The target is a bacterial response regulator receiver protein.

Target sequence: MKTILFVEDEPTLQKTLSLALEQEGYTVKNALDGEIGLNLAKEIKPDLILLDLILPKMDGFEVLDELKKDDSTKSIPVIVLTNLESSQDIEKALVLGANTYLVKANYDLKEVIDKVKENIK

Starting nanobody, numbered sequentially along the chain: QVQLVESGGGLVQAGGSLRLSCAASGFTDSIRVMGWYRQAPGKEREFVAAIGWSYDITYYADSVKGRFTISRDNAKNTVYLQMNSLKPEDTAVYYCAVRTVSGGSAYDYFDYWGQGTQVTVSS

Modelled complex:
Amino acid sequence: MKTILFVEDEPTLQKTLSLALEQEGYTVKNALDGEIGLNLAKEIKPDLILLDLILPKMDGFEVLDELKKDDSTKSIPVIVLTNLESSQDIEKALVLGANTYLVKANYDLKEVIDKVKENIK
Amino acid sequence: QVQLVESGGGLVQAGGSLRLSCAASGFTDSIRVMGWYRQAPGKEREFVAAIGWSYDITYYADSVKGRFTISRDNAKNTVYLQMNSLKPEDTAVYYCAVRTVSGGSAYDYFDYWGQGTQVTVSS
């Protein structure tokens, strides 16, 4: 059973996508802010992380930086799922080690699930 | 045919400097990120530095931050690594890597890798 950590502060999207991923057979753990997300990633070592960049407490760029610096989490694939769509923000996330960058407005739930399946080992 | 050619490696005394170059050619897809990794004998390959191809956004491993500088020349499709204040612990084969627009996977963040250039730092 594969575990997905979903770091997202908007509760409706978090619930909707989590239910869809659970229907696909994944276990989903949720974090409402970056500090909780980073702590859970280190604790549970999920098979994949879905990460919003706009987060309270610790923003998603900081979370990504910390994940890729830590030997215990740096190999976990990270899909960025966010409303930030500037090419500079995309480049920053990729330089920091994000495996994939998804702008929320461009992807429906099925397309996000397909990207998760492509990136989860 | 995609090629990444590293150069600039060699033997240097501790405290010295080297500048590595990596020239990229044969790409049909746009470069998004170039980076440097290194592998010391008996160790896993480790990240050193990366640079974005559009905005000069850089990222460094903590072990090299402040001593190494990554830079690029888009006209030459070349990335550089200026290595200052070298330590014996920096001894490794240094590999250039490229991520393109269509690249990246759960298994390999970078699509293409060079053959490596040896850096040896003597005490």

The structures and effects described here are a structural model's predictions, plausible but never measured.

## Mutant 1: Position 51

We begin with isoleucine 51 to alanine, in the binder's CDR2 loop. Ile51 only grazes target Val95. After this mutation, the binder is predicted to show a large loss in affinity, and the starting design remains the template. No reliable binding pose emerges. So faint a contact cannot explain that; perhaps Ile51 supports the loop from within.

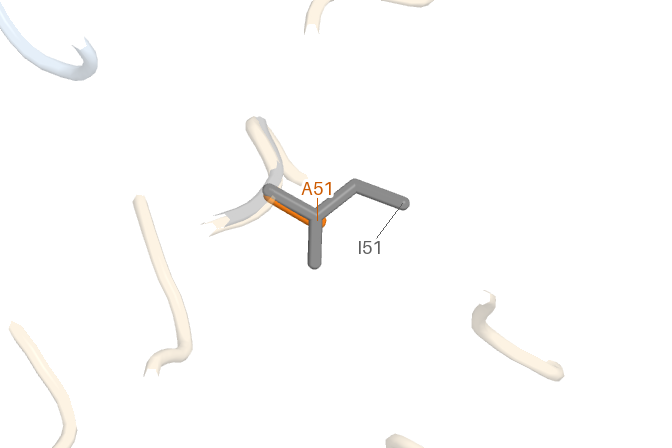
Isoleucine 51 to alanine, with the old side chain gray and the new one orange; target residues, blue in these close-ups, are too distant to appear. Dashes in these pictures mark polar contacts in a single prediction; the discussion ignores those that don't recur across predictions.

## Mutant 2: Position 109

The binder is changed by tyrosine 109 to arginine, in CDR3. Tyr109 hydrogen-bonds to the backbone of target Leu94 and rests on Gly97. What follows is a predicted enhancement of binding, making this the template. Arg109 lies against target Leu94, Ala98 and Asn99, hydrogen-bonding to the backbone of Gly97, Ala98 and Asn99. Its flexible chain and several hydrogen-bond donors probably suit the exposed carbonyls where this target helix ends.

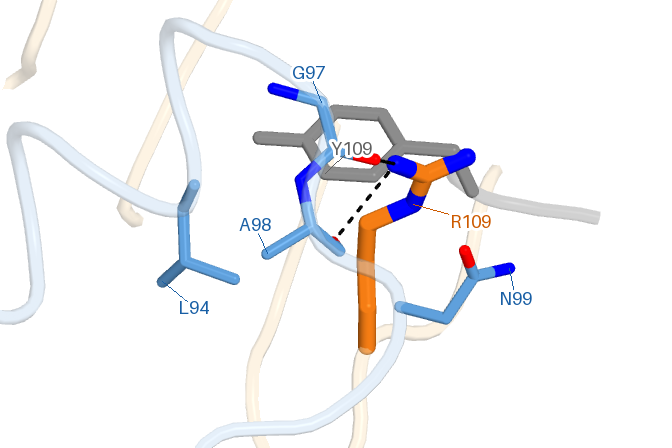
Tyrosine 109 to arginine, with target Leu94, Gly97, Ala98 and Asn99.

## Mutant 3: Positions 33, 59 and 99

Next come valine 33 to threonine, tyrosine 59 to glycine and arginine 99 to phenylalanine. Val33 in CDR1 packs against target Leu94 and Val95, while Arg99 hydrogen-bonds to their backbone. Tyr59 bonds to target Asp65 and touches Lys69, Val95 and Leu96.

Incorporating all three is expected to reduce affinity sharply. The model finds no convincing pose. Each mutation removes hydrophobic surface or hydrogen-bond donors, so any could be responsible.

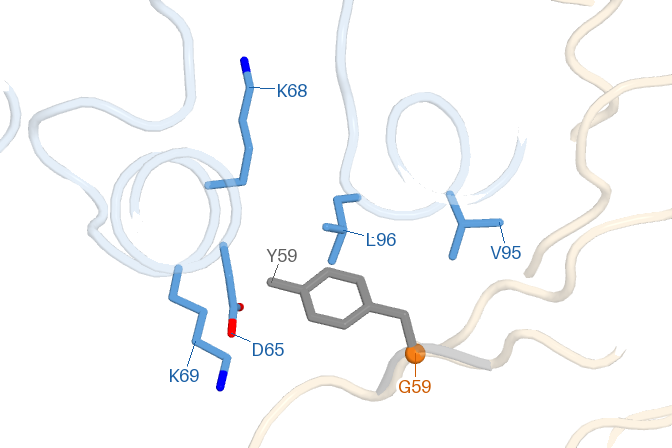
Tyrosine 59 to glycine, with target Asp65, Lys69, Val95 and Leu96.

## Mutant 4: Position 108

Here the mutation is aspartate 108 to asparagine, in CDR3. The aspartate hydrogen-bonds to target Thr100 and forms a salt bridge with Lys115, though it also sits near negatively charged Glu118. The mutant is predicted to stick less well than the template. Asn108 makes no lasting contact, suggesting the salt bridge was worth more than the repulsion cost.

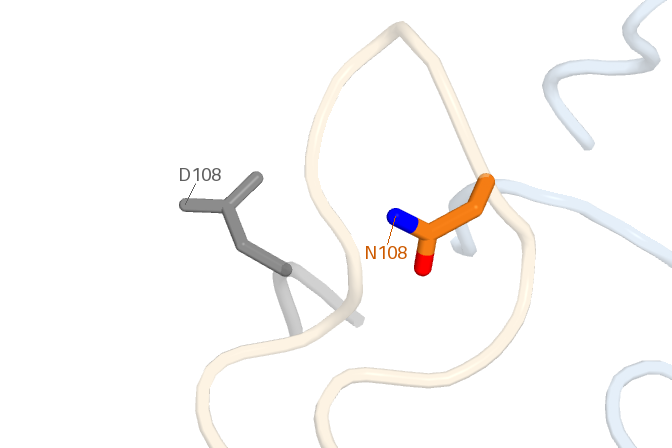
Aspartate 108 to asparagine, with no target residue near enough to draw.

## Mutant 5: Positions 50, 59 and 107

This mutant combines alanine 50 to tyrosine, tyrosine 59 to glutamine and tyrosine 107 to phenylalanine. Ala50 brushes target Val95, Tyr59 spans target Asp65 and Leu96, and the binder's Tyr107 leans on target Ile90 and Tyr101.

Together they render the binder far less potent in the model, with no dependable pose. Crowding at 50 or losing the ring at 59 could be the cause, but neither is tested alone.

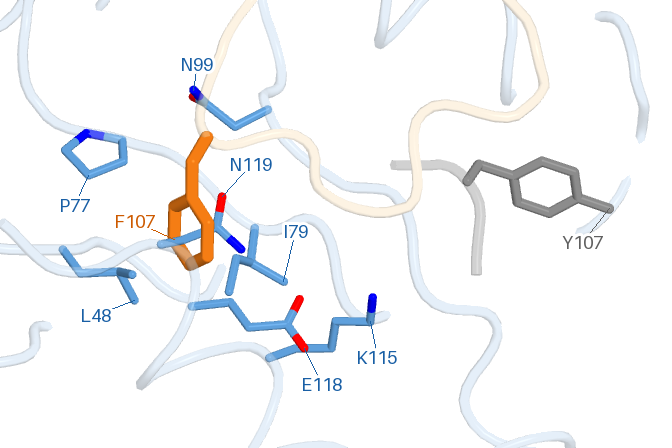
Tyrosine 107 to phenylalanine, with target residues including Asn99, Lys115, Glu118 and Asn119.

## Mutant 6: Position 106

Now take alanine 106 to phenylalanine, in CDR3. Ala106 touches the target's Tyr107 and hydrogen-bonds to it through its own backbone. After this change, computed affinity falls far below the template's. Phe106 settles against target Thr100 and Lys115 instead, and the binder's Val101 loses target Leu94. The bulky ring seems to displace the loop.

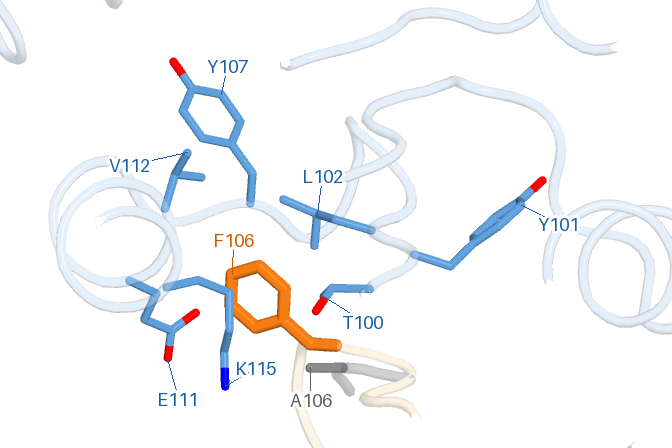
Alanine 106 to phenylalanine, with target residues including Thr100, Tyr107 and Lys115.

## Mutant 7: Positions 101, 106 and 109

CDR3 is changed by valine 101 to threonine, alanine 106 to serine and arginine 109 to tyrosine. Val101 touches target Leu94, Ala106 meets target Tyr107, and Arg109 bonds to the target backbone around Gly97.

What follows is a severe predicted impairment. The pose shifts: Thr101 has no stable partner, Ser106 meets target Asn119, and Tyr109 merely rests on Gly97. Losing arginine's hydrogen bonds likely contributes, consistent with mutant 2.

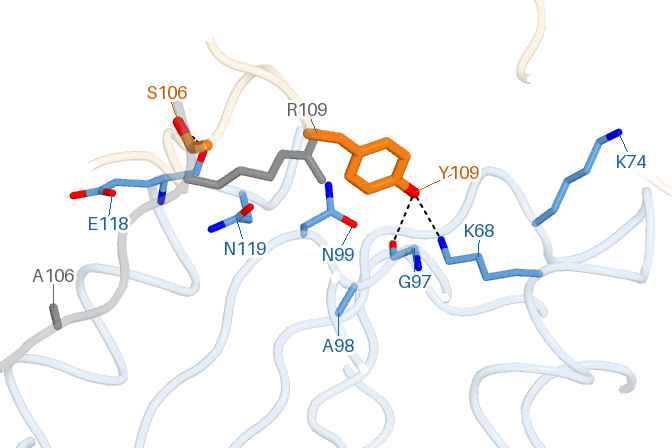
Arginine 109 to tyrosine and alanine 106 to serine, with target residues including Gly97, Asn99 and Asn119.

## Mutant 8: Positions 52, 57 and 107

The mutations are glycine 52 to aspartate, isoleucine 57 to phenylalanine and tyrosine 107 to arginine. Gly52 skims target Glu91 and Val95, Ile57 nestles against Glu91, Lys92 and Val95, and the binder's Tyr107 contacts target Ile90 and Tyr101.

Incorporating them should, by prediction, cut affinity heavily. No trustworthy pose remains. An acid beside target Glu91 is one suspect, and a rigid ring at 57 another.

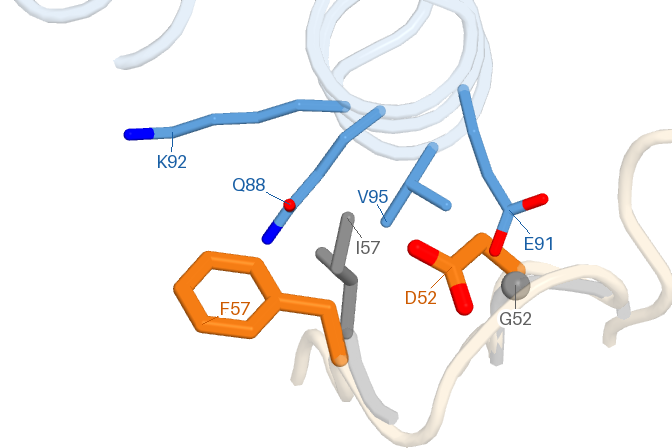
Isoleucine 57 to phenylalanine and glycine 52 to aspartate, with target Gln88, Glu91, Lys92 and Val95.

## Mutant 9: Positions 57 and 109

This pair is isoleucine 57 to threonine and arginine 109 to phenylalanine. Ile57 covers target Glu91, Lys92 and Val95, while Arg109 binds the loop just beyond. The binder bearing both is modelled to stick far worse, without a settled pose. Threonine offers less hydrophobic surface and phenylalanine's ring cannot donate hydrogen bonds, so both sites may suffer.

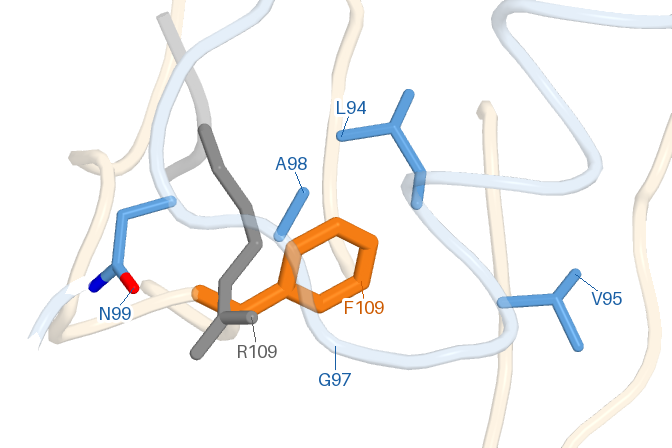
Arginine 109 to phenylalanine, with target Leu94, Val95, Gly97, Ala98 and Asn99.

## Mutant 10: Positions 32, 54 and 55

Here we have arginine 32 to isoleucine, serine 54 to histidine and tyrosine 55 to phenylalanine. Arg32 bonds to target Ser87, pairs with Glu91 and touches Leu94. The backbones of Ser54 and Tyr55 bond to Glu91, and the tyrosine ring covers target Ser87, Gln88 and Glu91.

The trio renders the binder more potent in the model and becomes the template. Ile32 packs against target Glu91 and Leu94, His54 adds a side-chain hydrogen bond to Glu91, and Phe55 keeps the ring's contacts. Together these apparently outweigh the lost salt bridge.

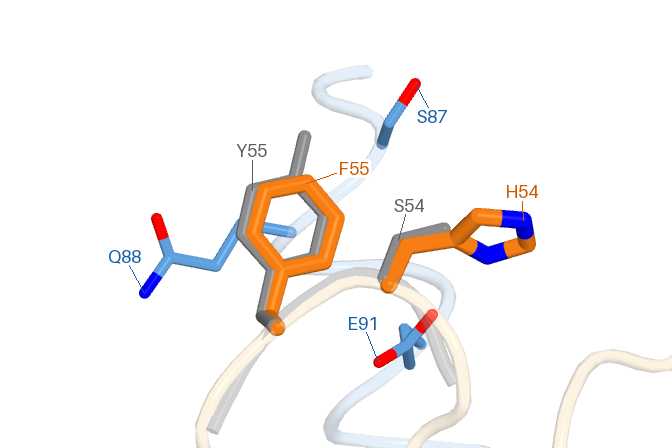
Tyrosine 55 to phenylalanine and serine 54 to histidine, with target Ser87, Gln88 and Glu91.

## Mutant 11: Position 55

Next is phenylalanine 55 to tryptophan, enlarging the ring that covers target Ser87, Gln88 and Glu91. After this mutation, the binder shows a predicted loss in affinity. Trp55 keeps those contacts and adds a hydrogen bond to Ser87, but the binder's Arg99 lets go of target Leu94 and Ala98. The larger ring may disturb the fit elsewhere.

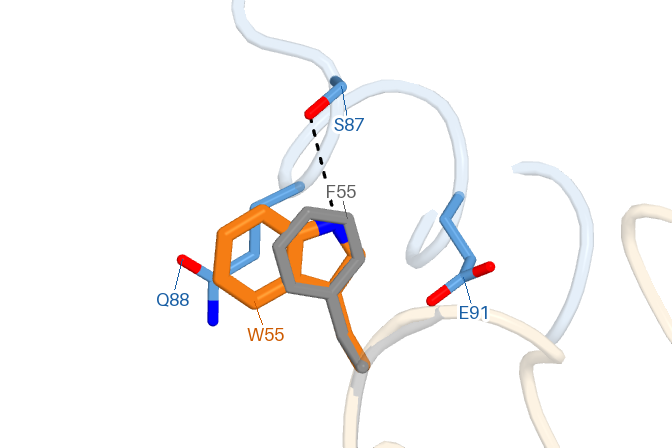
Phenylalanine 55 to tryptophan, with target Ser87, Gln88 and Glu91.

## Mutant 12: Positions 55, 59 and 105

The binder is changed by phenylalanine 55 to threonine, tyrosine 59 to valine and serine 105 to tryptophan. Phe55 lies along target Ser87, Gln88 and Glu91, Tyr59 bonds to target Asp65, and Ser105 touches target Asn106.

The computed result is a major impairment. Trp105 gains broad contact, including target Leu102, Val103 and Glu111, but Thr55 loses Ser87 and Val59 loses Asp65. The new surface apparently cannot replace the two CDR2 rings.

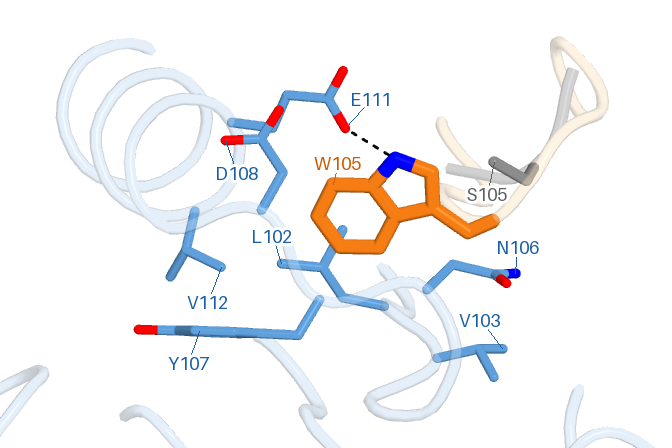
Serine 105 to tryptophan, with target residues including Leu102, Val103, Asn106 and Glu111.

## Mutant 13: Position 52

Consider glycine 52 to leucine, at a CDR2 position that lightly touches target Glu91 and Val95. Incorporating it is predicted to reduce affinity greatly. The model cannot place the binder with confidence. Probably a side chain has no room here, or the loop needs glycine's flexibility; either would also fit mutant 8.

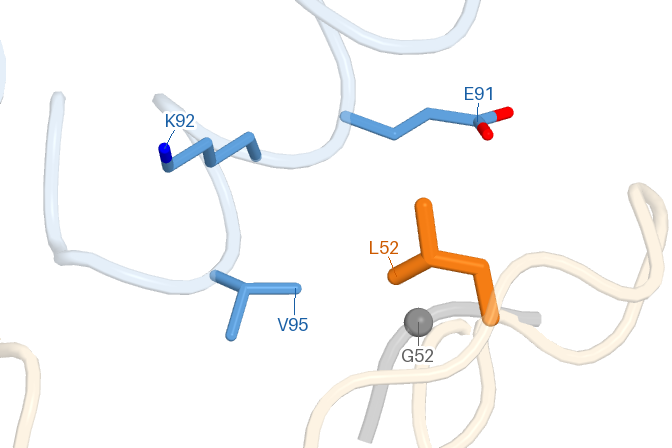
Glycine 52 to leucine, with target Glu91, Lys92 and Val95.

## Mutant 14: Positions 106 and 107

This mutant pairs alanine 106 to serine with tyrosine 107 to asparagine. Ala106 makes a backbone hydrogen bond to target Tyr107, while the binder's own Tyr107 packs against target Ile90 and Tyr101.

The binder bearing both is expected to stick better and becomes the template. Ser106 skirts target Glu118 and Asn119, and Asn107 touches Asn119 while its backbone bonds to Asn99. Arg109 gains a hydrogen bond to the backbone of target Val95. Small polar residues may help CDR3 settle on this polar patch, though their separate shares are unknown.

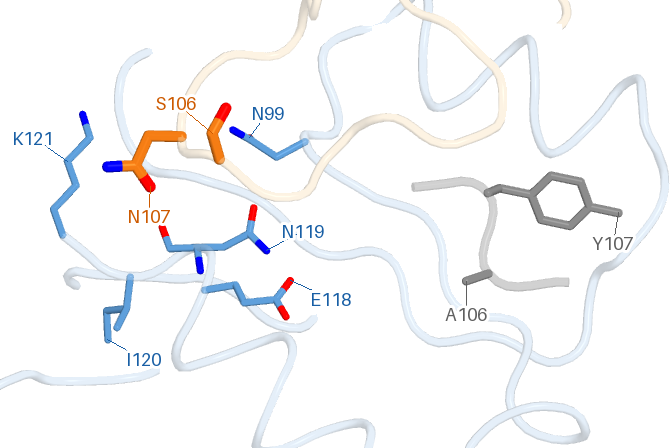
Tyrosine 107 to asparagine and alanine 106 to serine, with target residues including Asn99, Glu118 and Asn119.

## Mutant 15: Positions 32 and 55

Now come isoleucine 32 to arginine and phenylalanine 55 to tyrosine, both starting residues. Ile32 contacts target Glu91 and Leu94, and Phe55 contacts Ser87, Gln88 and Glu91. The pair renders the binder much less potent in the model, leaving no credible pose. Both add polarity against the target helix, possibly spoiling the packing.

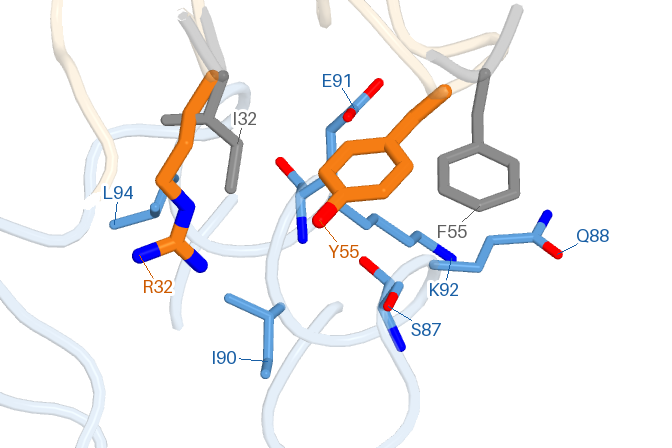
Phenylalanine 55 to tyrosine and isoleucine 32 to arginine, with target residues including Ser87, Glu91 and Leu94.

## Mutant 16: Position 109

Here arginine 109 to tyrosine is made alone. Arg109 currently bonds to the backbone of target Leu94 and Val95 and rests on Gly97. After the swap, predicted affinity drops steeply. Tyr109 keeps the Leu94 bond but loses Val95, and the binder's Ile32, Tyr59 and Arg99 all shed contacts. Arginine's hold on the helix end likely steadies the wider interface.

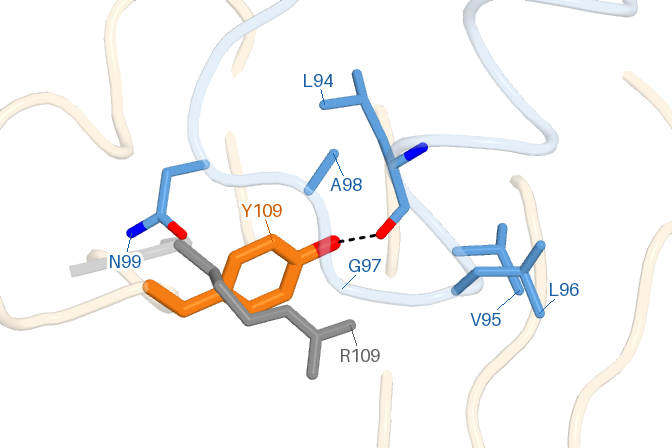
Arginine 109 to tyrosine, with target Leu94 through Asn99.

## Mutant 17: Position 32

The binder is changed by isoleucine 32 to arginine alone, replacing a side chain that lies against target Glu91 and Leu94. What follows is a large predicted impairment. Arg32 touches only Leu94, without regaining its earlier salt bridge to Glu91. Compact hydrophobic packing seems preferable here, and this mutation could account for much of mutant 15's loss.

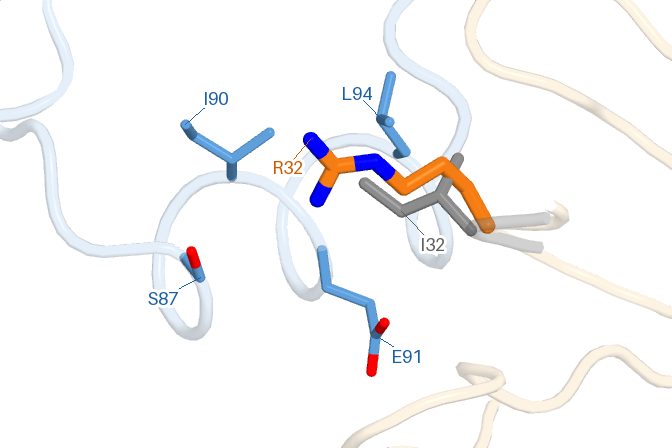
Isoleucine 32 to arginine, with target Ser87, Ile90, Glu91 and Leu94.

## Mutant 18: Positions 57 and 105

The mutations are isoleucine 57 to methionine and serine 105 to asparagine. Ile57 sits against target Glu91, Lys92 and Val95, while Ser105 just reaches target Glu118.

Incorporating both is expected to reduce affinity substantially. Met57 keeps its partners and adds target Gln88, Asn105 grazes Lys115 and Glu118, and the binder's Tyr59 loses Val95. These modest changes do not explain so large a drop.

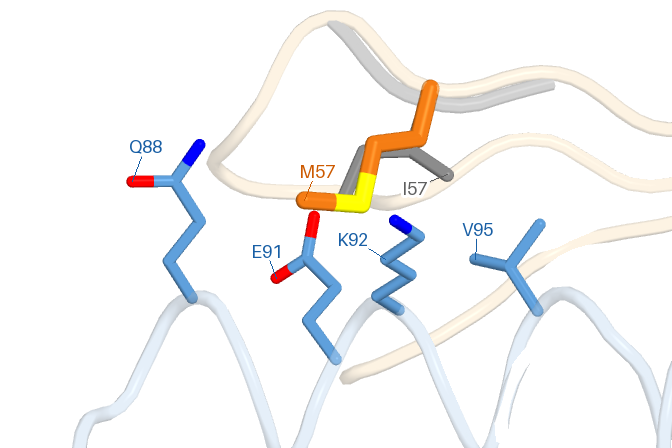
Isoleucine 57 to methionine, with target Gln88, Glu91, Lys92 and Val95.

## What the target wants

The best design is mutant 14, which carries Ile32, His54, Phe55, Ser106, Asn107 and Arg109. It has a confidently modelled interface and is predicted to bind far better than the start.

Final sequence: QVQLVESGGGLVQAGGSLRLSCAASGFTDSIIVMGWYRQAPGKEREFVAAIGWHFDITYYADSVKGRFTISRDNAKNTVYLQMNSLKPEDTAVYYCAVRTVSGGSSNDRFDYWGQGTQVTVSS

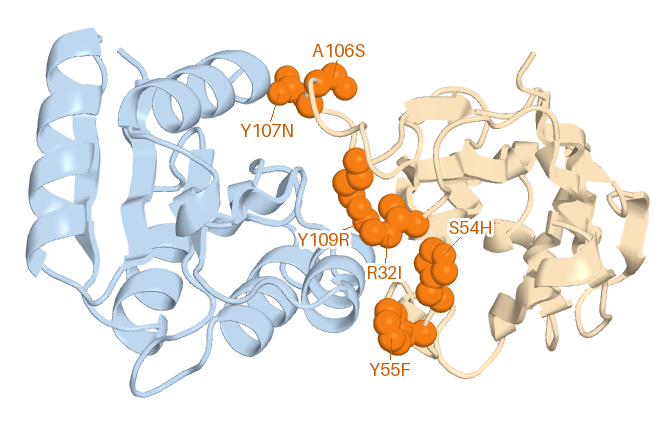
The final complex, with the target pale blue, the binder pale orange and side chains that differ from the start as orange spheres.

The predictions favor a binder that grips the target helix from Ser87 to Leu96. Branched hydrophobic residues at binder positions 32, 33 and 57 cover target Glu91, Leu94 and Val95, with phenylalanine at 55 alongside. The CDR2 backbone at 53 to 55 and the His54 side chain supply hydrogen bonds to target Glu91. At one edge, the binder's Tyr59 bonds to target Asp65 and its Asp62 pairs with Lys69.

Where the helix ends, the model prefers arginine at 109 to reach the exposed backbone, with the binder's Arg99 nearby and small polar residues at 106 and 107. It favors keeping Ile51, Gly52 and probably Asp108. The choices it suggests avoiding are arginine at 32, tryptophan at 55, and aromatic rings at 106 or 109.